# Interface Mutations in a 66-Residue Minibinder against an FeS Cluster Biogenesis Domain-Containing Protein

The target was an FeS cluster biogenesis domain-containing protein from Bacillaceae, and the starting binder was a small helical protein.

Target sequence: MKVHFTELAKDQLDSYYNEHQQQAGLQLLYDTDGCGCSVDGVFILTIQDEQEHVDMELSSNYRPVGIESRHAVFLDEEMTVDFLPKYQTFMLKSDQQIINPRMRFVSRRENDGEET

Starting binder sequence: PPYSALSKREIRIVNRDARKIVRWLKEGTYVETAILSAIYAVEMPIRKGNPLLALYVIDRLREGLQ

Predicted complex (target, then binder):
């Protein structure tokens, strides 16, 4: 299972990593609390936290990317993380579908707020 | 059991996810992940108060493995 980061996505994340001197890997976190439905969650991009249950590493052309393996069914075998400058958000997609057309980047280590 | 209470969206999502899990199991690719995903796909609807959807997941997995 594989994630490709576009050059725009890497550039955007490098700005965060350099500004905060971050060294932890990334995580695709499946969030079901925001939708209220029982079949559908939303992936967010975040920094790996020691308290998160990351037990599966995805192949990446950038930084290490982890998930909870039980959420793998909601992903595809080959994916792309892109950054959309117009919306200042990320996108998670595959050749089969757009998994999240406006994926948030959220850091839990620096503050509880949103970050791009 | 009648699944008419499930929405068209719920049916499509479960059909897609169950086919993926069945494919992984039959190919022998990501077998442990497939098992963990199947457990989660049943458990989550129950925890959200939708046991009929959980039964539908089980039904689709059973049919795909036969």
């Amino acid at each position: 299972m594989k994630v490709h980061f576009t050059e725009l996505a890497k550039d955007q994340l490098d700005s965060y990593y350099n500004e905060h001197q971050q060294q932890a890997g990334l995580q695709l976190l499946y969030d079901t609390d925001g939708c209220g439905c029982s079949v559908d969650g939303v992936f967010i991009l975040t920094i790996q936290d020691e308290q998160e249950h990351v037990d599966m590493e995805l192949s990446s052309n950038y930084r290490p990317v982890g998930i909870e393996s039980r959420h793998a069914v909601f992903l595809d075998e080959e994916m792309t993380v892109d950054f959309l400058p117009k919306y200042q958000t990320f996108m998670l997609k595959s050749d089969q579908q757009i998994i999240n057309p406006r994926m948030r980047f959220v850091s839990r280590r620096e503050n509880d707020g949103e970050e791009t | 059991p009648p699944y008419s209470a499930l929405s068209k969206r719920e049916i499509r999502i479960v059909n897609r996810d169950a086919r993926k899990i069945v494919r992984w199991l039959k190919e022998g690719t990501y077998v442990e992940t497939a098992i963990l995903s199947a457990i989660y796909a049943v458990e989550m609807p129950i925890r959200k108060g939708n046991p009929l959807l959980a039964l539908y997941v089980i039904d689709r997995l059973r049919e795909g493995l036969q």

Whether each change helped or hurt binding was computed, as were all the structures; none of it was checked by experiment.

## The site

The binder lay against a short target helix, S69 to F74, and the loops beside it: C37 to D40 on one side, L75 to E77 on the other. V39, V73 and F74 gave the site a nonpolar centre, while D40, D76 and E77 ringed it with negative charge.

Binder helix 1 crossed this centre. Its R9 formed a salt bridge with target D40, its K20 another with D76, and I13 and I21 packed against V39 and V73. Helix 2 lay along the target helix through L36, S37 and Y40, and L53 of helix 3 reached V39. Each mutant below was compared with the template, the best design up to that point.

## The D40 loop and the target helix

The first mutant combined R9H and Y40N. In the template, R9 formed the salt bridge with target D40, and Y40 packed on R70, H71 and F74. The pair was predicted to be deleterious, and the template was kept. The model gave no reliable pose, so no new contacts could be read. Asparagine has no aromatic ring to lay on F74, which may have contributed, but the two mutations were not separated.

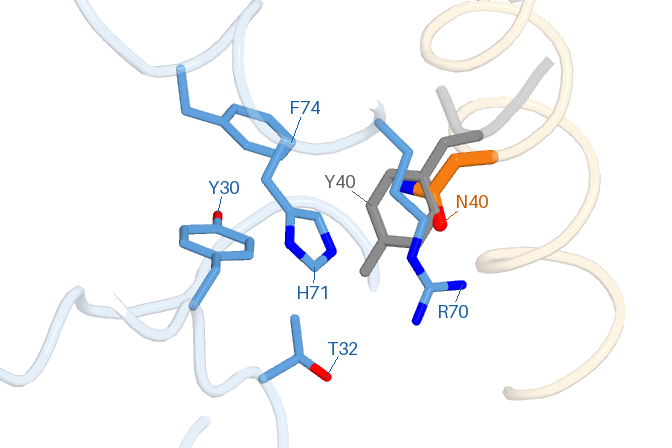
Close-up of Y40N (old side chain gray, new one orange) with target residues Y30, T32, R70, H71 and F74 in blue. These views use one predicted model apiece and draw its polar contacts as dashes; the text counts only contacts that most of the models share.

S37E changed a small helix 2 residue whose side chain hydrogen-bonded to the backbone of target R70 and V73 and packed on V73. This single mutation was predicted to be strongly deleterious and was not kept. No dependable pose was found. A likely reason is that glutamate was too large, and charged, for a spot filled by a small serine.

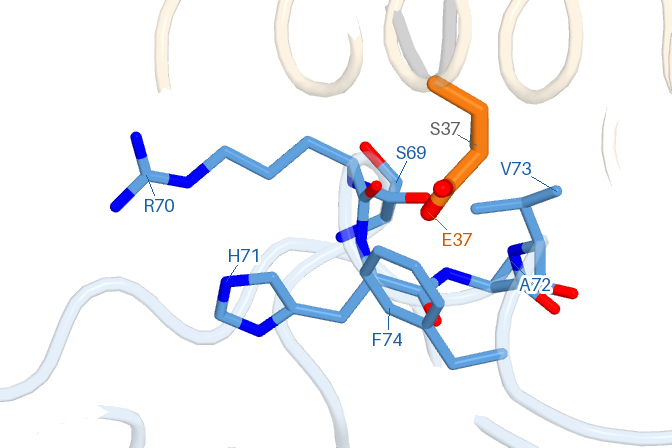
S37E laid onto the earlier design's pose, with target residues S69, R70, H71, A72, V73 and F74.

N50T altered a binder loop residue that had no lasting contact with the target. The prediction was again deleterious, and N50 stayed. The pose was uncertain, and the contacts offer no explanation.

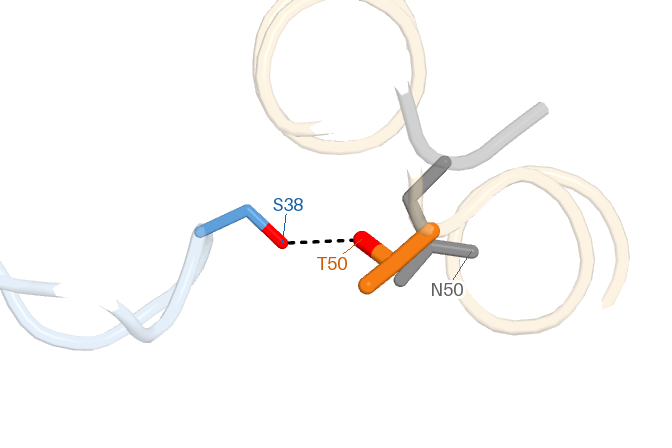
Close-up of N50T beside target residue S38.

R16I replaced a helix 1 arginine that hydrogen-bonded to target Q97. On its own, the mutation was predicted to be deleterious, so the template did not change. I16 held no lasting contact; a nonpolar side chain cannot replace the lost hydrogen bond, which probably explains the result.

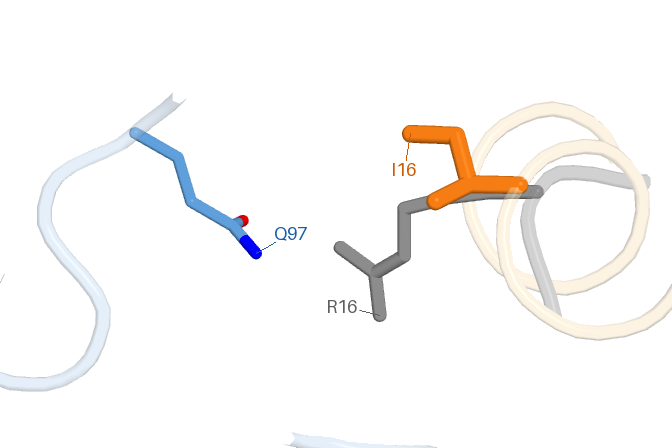
Close-up of R16I and target residue Q97.

Y30H and L36Y were made together. Binder Y30 hydrogen-bonded to the backbone of target M1 and packed on M56 and E77, while L36 packed on R70. The mutant was predicted to be deleterious and was set aside. With no trustworthy pose, neither the cause nor the responsible mutation could be identified.

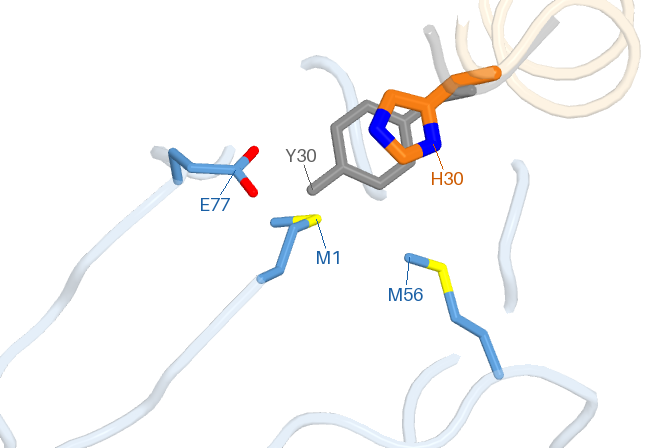
Close-up of Y30H with target residues M1, M56 and E77.

## The V39 patch and the edge of helix 2

L53V shortened a helix 3 side chain that packed on target V39. The mutation was predicted to be beneficial, and V53 entered the template. It still packed on V39, so the listed contacts do not account for the gain; the smaller side chain may simply have fitted better.

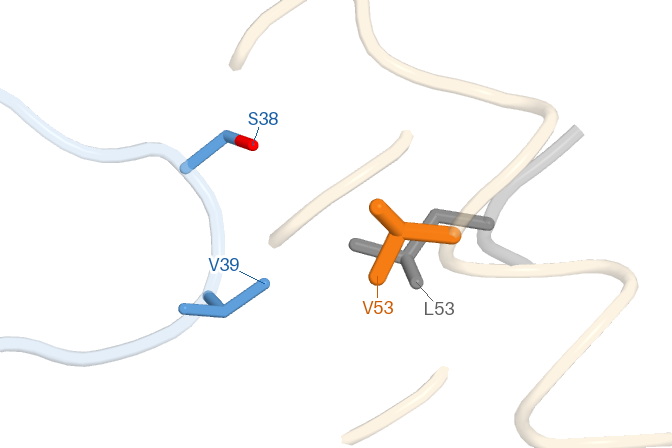
Close-up of L53V with target residues S38 and V39.

E10M and K48L came next as a pair. E10 packed on target V39; K48 hydrogen-bonded to the backbone of T32 and packed on T32 and S38. Together they were predicted to be deleterious, and neither was carried forward. M10 kept the V39 contact, but L48 moved to G36 and C37, and binder Y40 gained a hydrogen bond to H71. Leucine cannot make the hydrogen bond that K48 made, a plausible cost, although E10M may also have contributed.

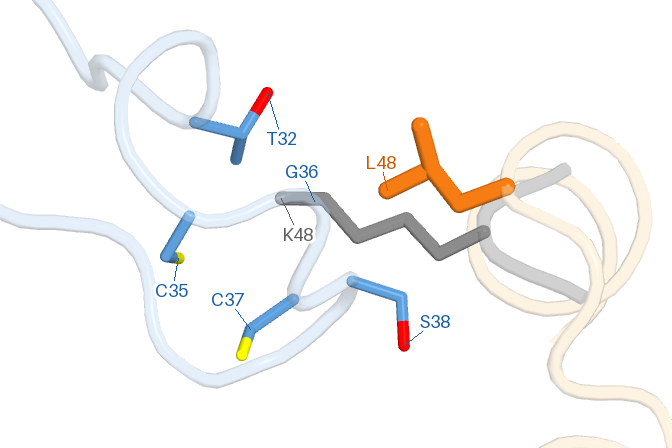
Close-up of K48L with target residues T32, C35, G36, C37 and S38.

P2N and Y40F were combined in the following mutant. P2 had no lasting contact, whereas Y40 packed on target Y30, R70, H71 and F74. The pair was predicted to be beneficial, and both mutations joined the template. N2 still touched nothing lasting, and F40 packed on the same four residues as before. Binder Y30 gained a hydrogen bond to target E77. Losing a hydroxyl in mostly packed surroundings may have helped, but P2N cannot be excluded as a contributor.

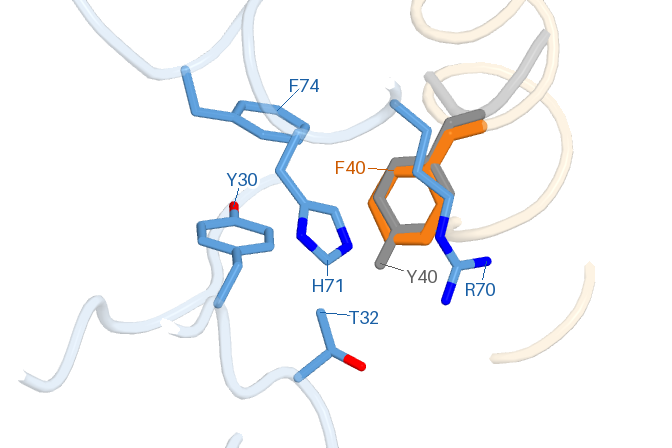
Close-up of Y40F with target residues Y30, T32, R70, H71 and F74.

## The D76 corner and the ends of helix 2

K20E reversed the charge of a helix 1 residue that hydrogen-bonded to the backbone of target V73 and L75, packed on V73 and formed a salt bridge with D76. This single mutation was predicted to be deleterious, leaving K20 in place. E20 had no lasting contact. Binder R16 took over the backbone hydrogen bonds and the D76 salt bridge, but gave up Q97. Repulsion between glutamate and D76 is the likely reason.

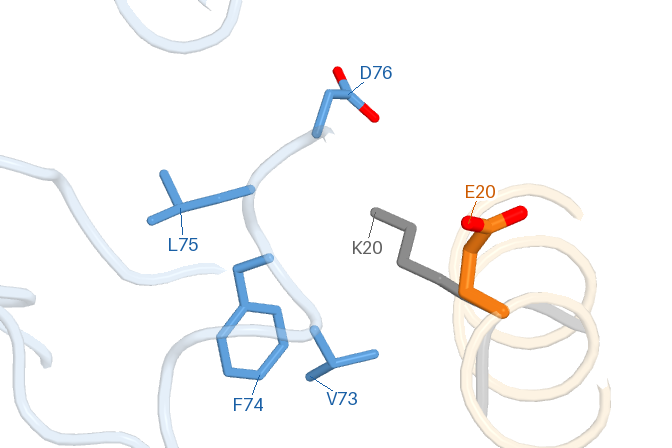
Close-up of K20E with target residues V73, F74, L75 and D76.

L36Q and P45D were introduced together. L36 packed on target R70, and P45 only grazed S38. The mutant was predicted to be deleterious and was not adopted. Q36 hydrogen-bonded to S69 while still packing on R70, D45 hydrogen-bonded to S38 and its backbone, and R9 reached the backbone of V39. In exchange, E10 and M44 left V39; M44 now packed on S38, and K48 shifted from S38 to G36. The new polar contacts perhaps did not repay the lost nonpolar ones.

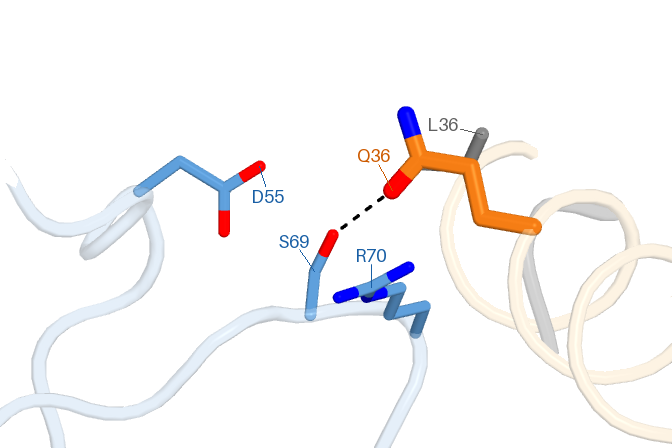
Close-up of L36Q with target residues D55, S69 and R70.

F40Y and V53L returned two positions to their starting residues. F40 packed on target Y30, R70, H71 and F74, and V53 now made only slight contact with S38 and V39. The combination was predicted to be deleterious, so F40 and V53 remained. Y40 and L53 touched the same residues as their predecessors. R23 gained a salt bridge with E77 and W24 packed on M1, while E10 lost V39, D17 lost F74, and binder Y30 lost its hydrogen bond to E77. That last loss may have mattered, but the two mutations were not tested apart.

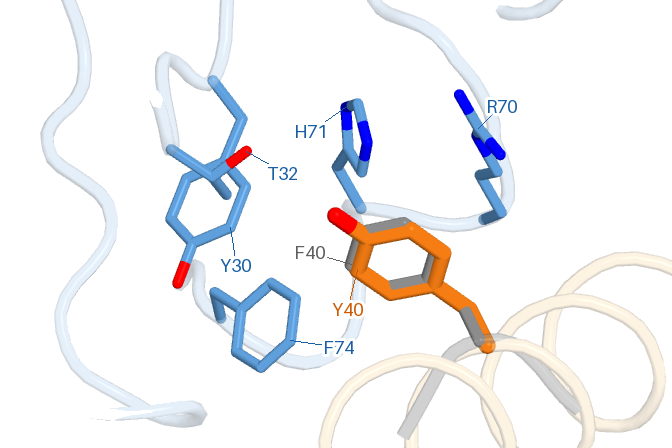
Close-up of F40Y with target residues Y30, T32, R70, H71 and F74.

R47S shortened a helix 2 side chain that made only marginal contact with target T32. Alone, it was predicted to be strongly deleterious, and R47 was retained. No dependable pose emerged, and so slight a contact does not explain so large an effect.

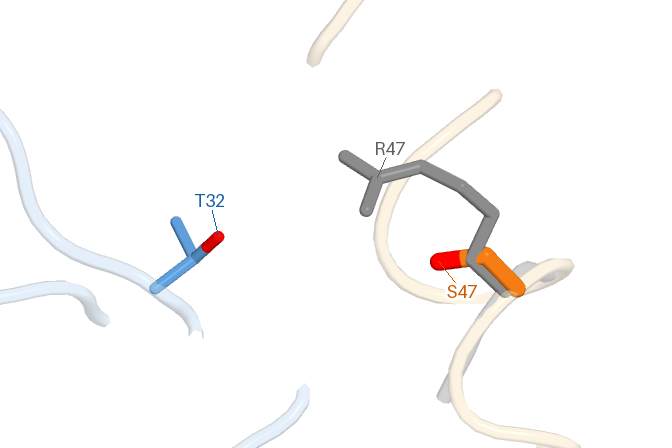
R47S laid onto the earlier design's pose, with target residue T32.

## Helix 1 across V39, V73 and F74

E10Y and D17L replaced two acidic residues on helix 1. E10 packed on target V39, and D17 on V73 and F74. The pair was predicted to be beneficial and became part of the template. Y10 packed on C37 and D40 and hydrogen-bonded to D40; L17 packed on V39 and F74. R9 and I13 also packed on D40, and R16 formed a salt bridge with D76, although M44 lost V39. Leucine probably suited the nonpolar V39 and F74 better than a charged aspartate, but the gain belongs to the pair.

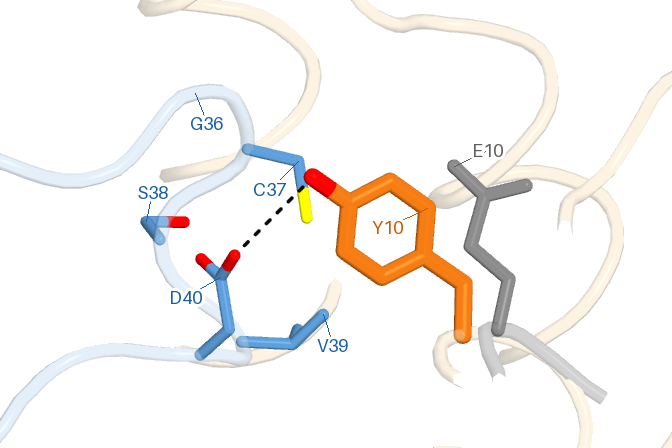
Close-up of E10Y with target residues G36, C37, S38, V39 and D40.

L17R and K20L followed. L17 packed on target V39 and F74, while K20 held the V73 and L75 backbone, V73 itself and D76. The mutant was predicted to be strongly deleterious and was rejected. R17 formed a salt bridge with D40 and packed on V73 and F74, but L20 packed only on E77. R23 and W24 made new polar contacts with E77, and Y10 moved from D40 to V39; R9 lost its packing on D40, and I13 its packing on V39. Losing the positive charge opposite D76 is a probable cause, though L17R was not tested alone.

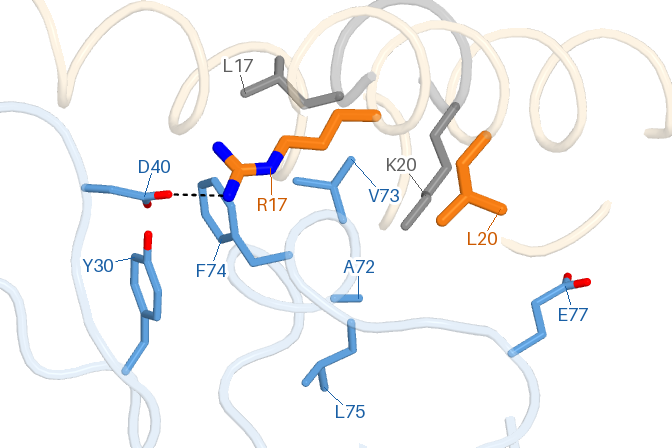
Close-up of K20L and L17R with target residues Y30, D40, A72, V73, F74, L75 and E77.

R16L and S37Q were paired next. R16 formed a salt bridge with target D76, hydrogen-bonded to Q96 and packed on Q97; S37 hydrogen-bonded to the backbone of R70 and packed on V73. Strongly deleterious was the prediction, and both original residues stayed. The pose was unreliable. Leucine cannot pair with D76, which may be part of the reason.

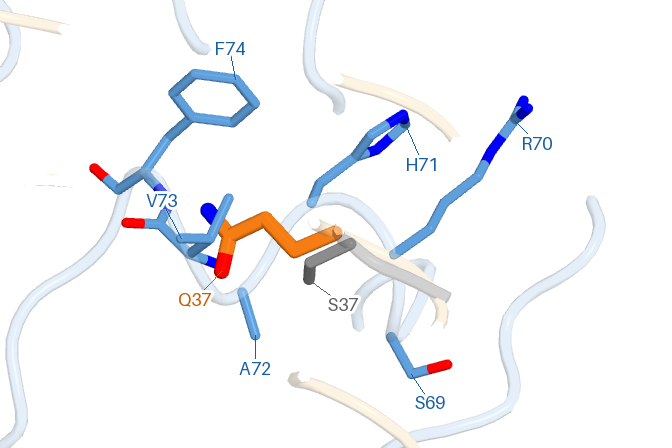
S37Q laid onto the earlier design's pose, with target residues S69, R70, H71, A72, V73 and F74.

Y10V and A41I were then made together. Y10 packed on target C37 and D40 and hydrogen-bonded to D40, while A41 only brushed V39. The mutant was predicted to be beneficial, and both mutations were carried forward. V10 kept C37 but lost D40, I41 packed on F74, and L17 now also packed on V73. The larger nonpolar side chain at 41 may have helped by covering F74, though Y10V could have contributed.

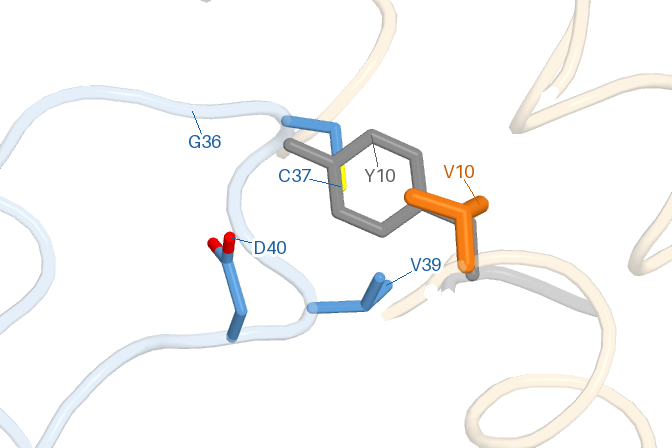
Close-up of Y10V with target residues G36, C37, V39 and D40.

## Where helices 1 and 2 meet F74

K20L and F40Q changed one residue on each helix. K20 made its backbone hydrogen bonds to target V73 and L75, its packing on V73 and its D76 salt bridge; F40 packed on Y30, R70, H71 and F74. The pair was predicted to be strongly deleterious and was dropped. L20 kept only V73. Q40 hydrogen-bonded to R70 and packed on R70 and H71, losing Y30 and F74, while K48 exchanged T32 for S38. Loss of both the charge and the aromatic ring fits this result, but their shares are unknown.

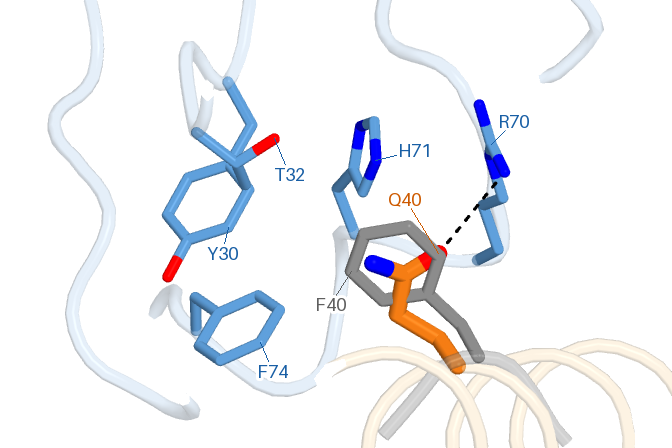
Close-up of F40Q with target residues Y30, T32, R70, H71 and F74.

L17F and F40Y were tested together. L17 packed on target V73 and F74, and F40 on its usual four residues. The mutant was predicted to be deleterious, leaving the template as it was. F17 added V39 to its contacts and Y40 kept all of F40's, yet I13 lost D40 and binder Y30 lost its hydrogen bond to E77. The bulkier F17 may have disturbed its neighbours, but this remains uncertain.

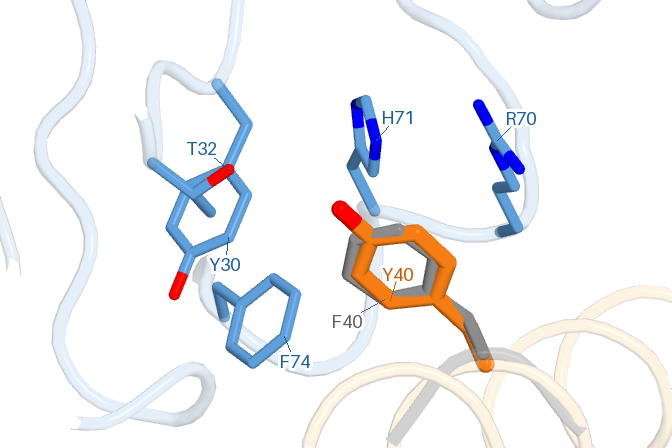
Close-up of F40Y with target residues Y30, T32, R70, H71 and F74.

L17M and P45H formed another pair. L17 packed on target V73 and F74, and P45 lightly touched C37, S38 and V39. The prediction was strongly deleterious, and neither mutation was accepted. M17 packed on the same residues, H45 gained packing on V39 and a hydrogen bond to its backbone, and I41 reached V73; only I13's packing on D40 was lost. These contacts do not explain the size of the effect.

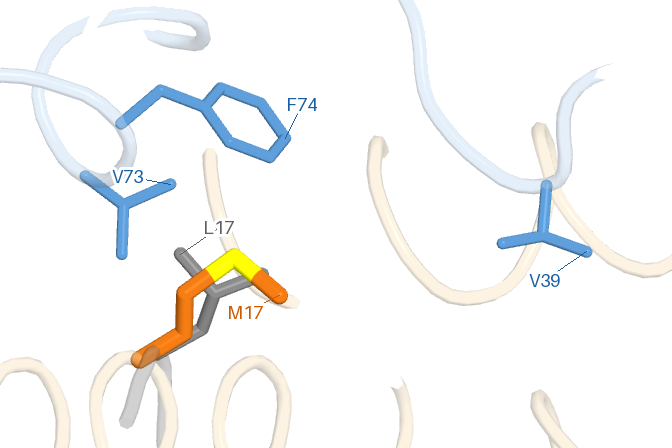
Close-up of L17M with target residues V39, V73 and F74.

## The final design

The best design was therefore the template carrying P2N, E10V, D17L, Y40F, A41I and L53V. Compared with the start, this set was predicted to be strongly beneficial.

Final binder sequence: PNYSALSKRVIRIVNRLARKIVRWLKEGTYVETAILSAIFIVEMPIRKGNPLVALYVIDRLREGLQ

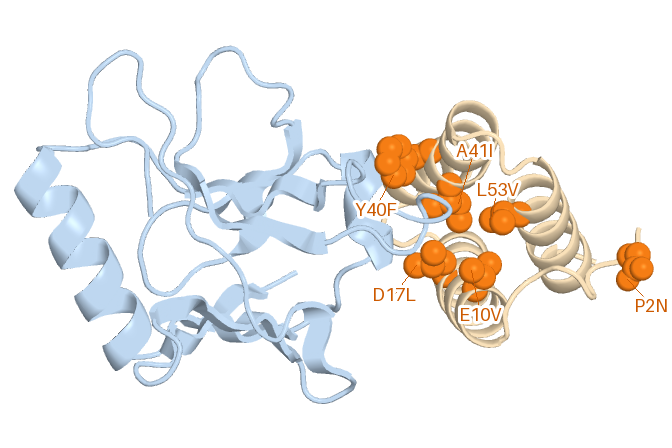
The whole final complex, with the target pale blue, the binder pale orange and the side chains that differ from the start shown as orange spheres.

## What this target wants from a binder

The predictions favor positive charge where the target is acidic. Lysine at 20 suited D76 and the nearby backbone: glutamate alone was disfavored, and leucine failed in both pairs that contained it. Arginine at 16 was also favored, since isoleucine alone and leucine in a pair both scored poorly. R9 kept its salt bridge with D40 throughout the accepted designs, though it was replaced only once, alongside Y40N.

Against V39, V73 and F74, the predictions favor nonpolar side chains of particular sizes. Leucine at 17 was preferred to aspartate, arginine, phenylalanine and methionine, though always in paired mutants. Phenylalanine at 40 came out ahead of tyrosine with three different partners, and asparagine and glutamine appeared only in losing pairs. Valine at 53 was favored over leucine by a single mutation, and the paired reversal agreed. Isoleucine at 41 and valine at 10 arrived together, so their separate value is unknown.

Position 37 called for a small side chain: glutamate alone was strongly disfavored, and glutamine was in a losing pair. Y30, L36, P45 and K48 are best kept for now, because their replacements appeared only in losing pairs. R47 and N50 also merit caution, as single mutations there were disfavored for reasons the contacts do not show.

Overall, the predictions warn against negative charge near D76, bulk at position 37, and the assumption that an extra contact means better binding. Several mutants gained hydrogen bonds or salt bridges and were still predicted to be worse.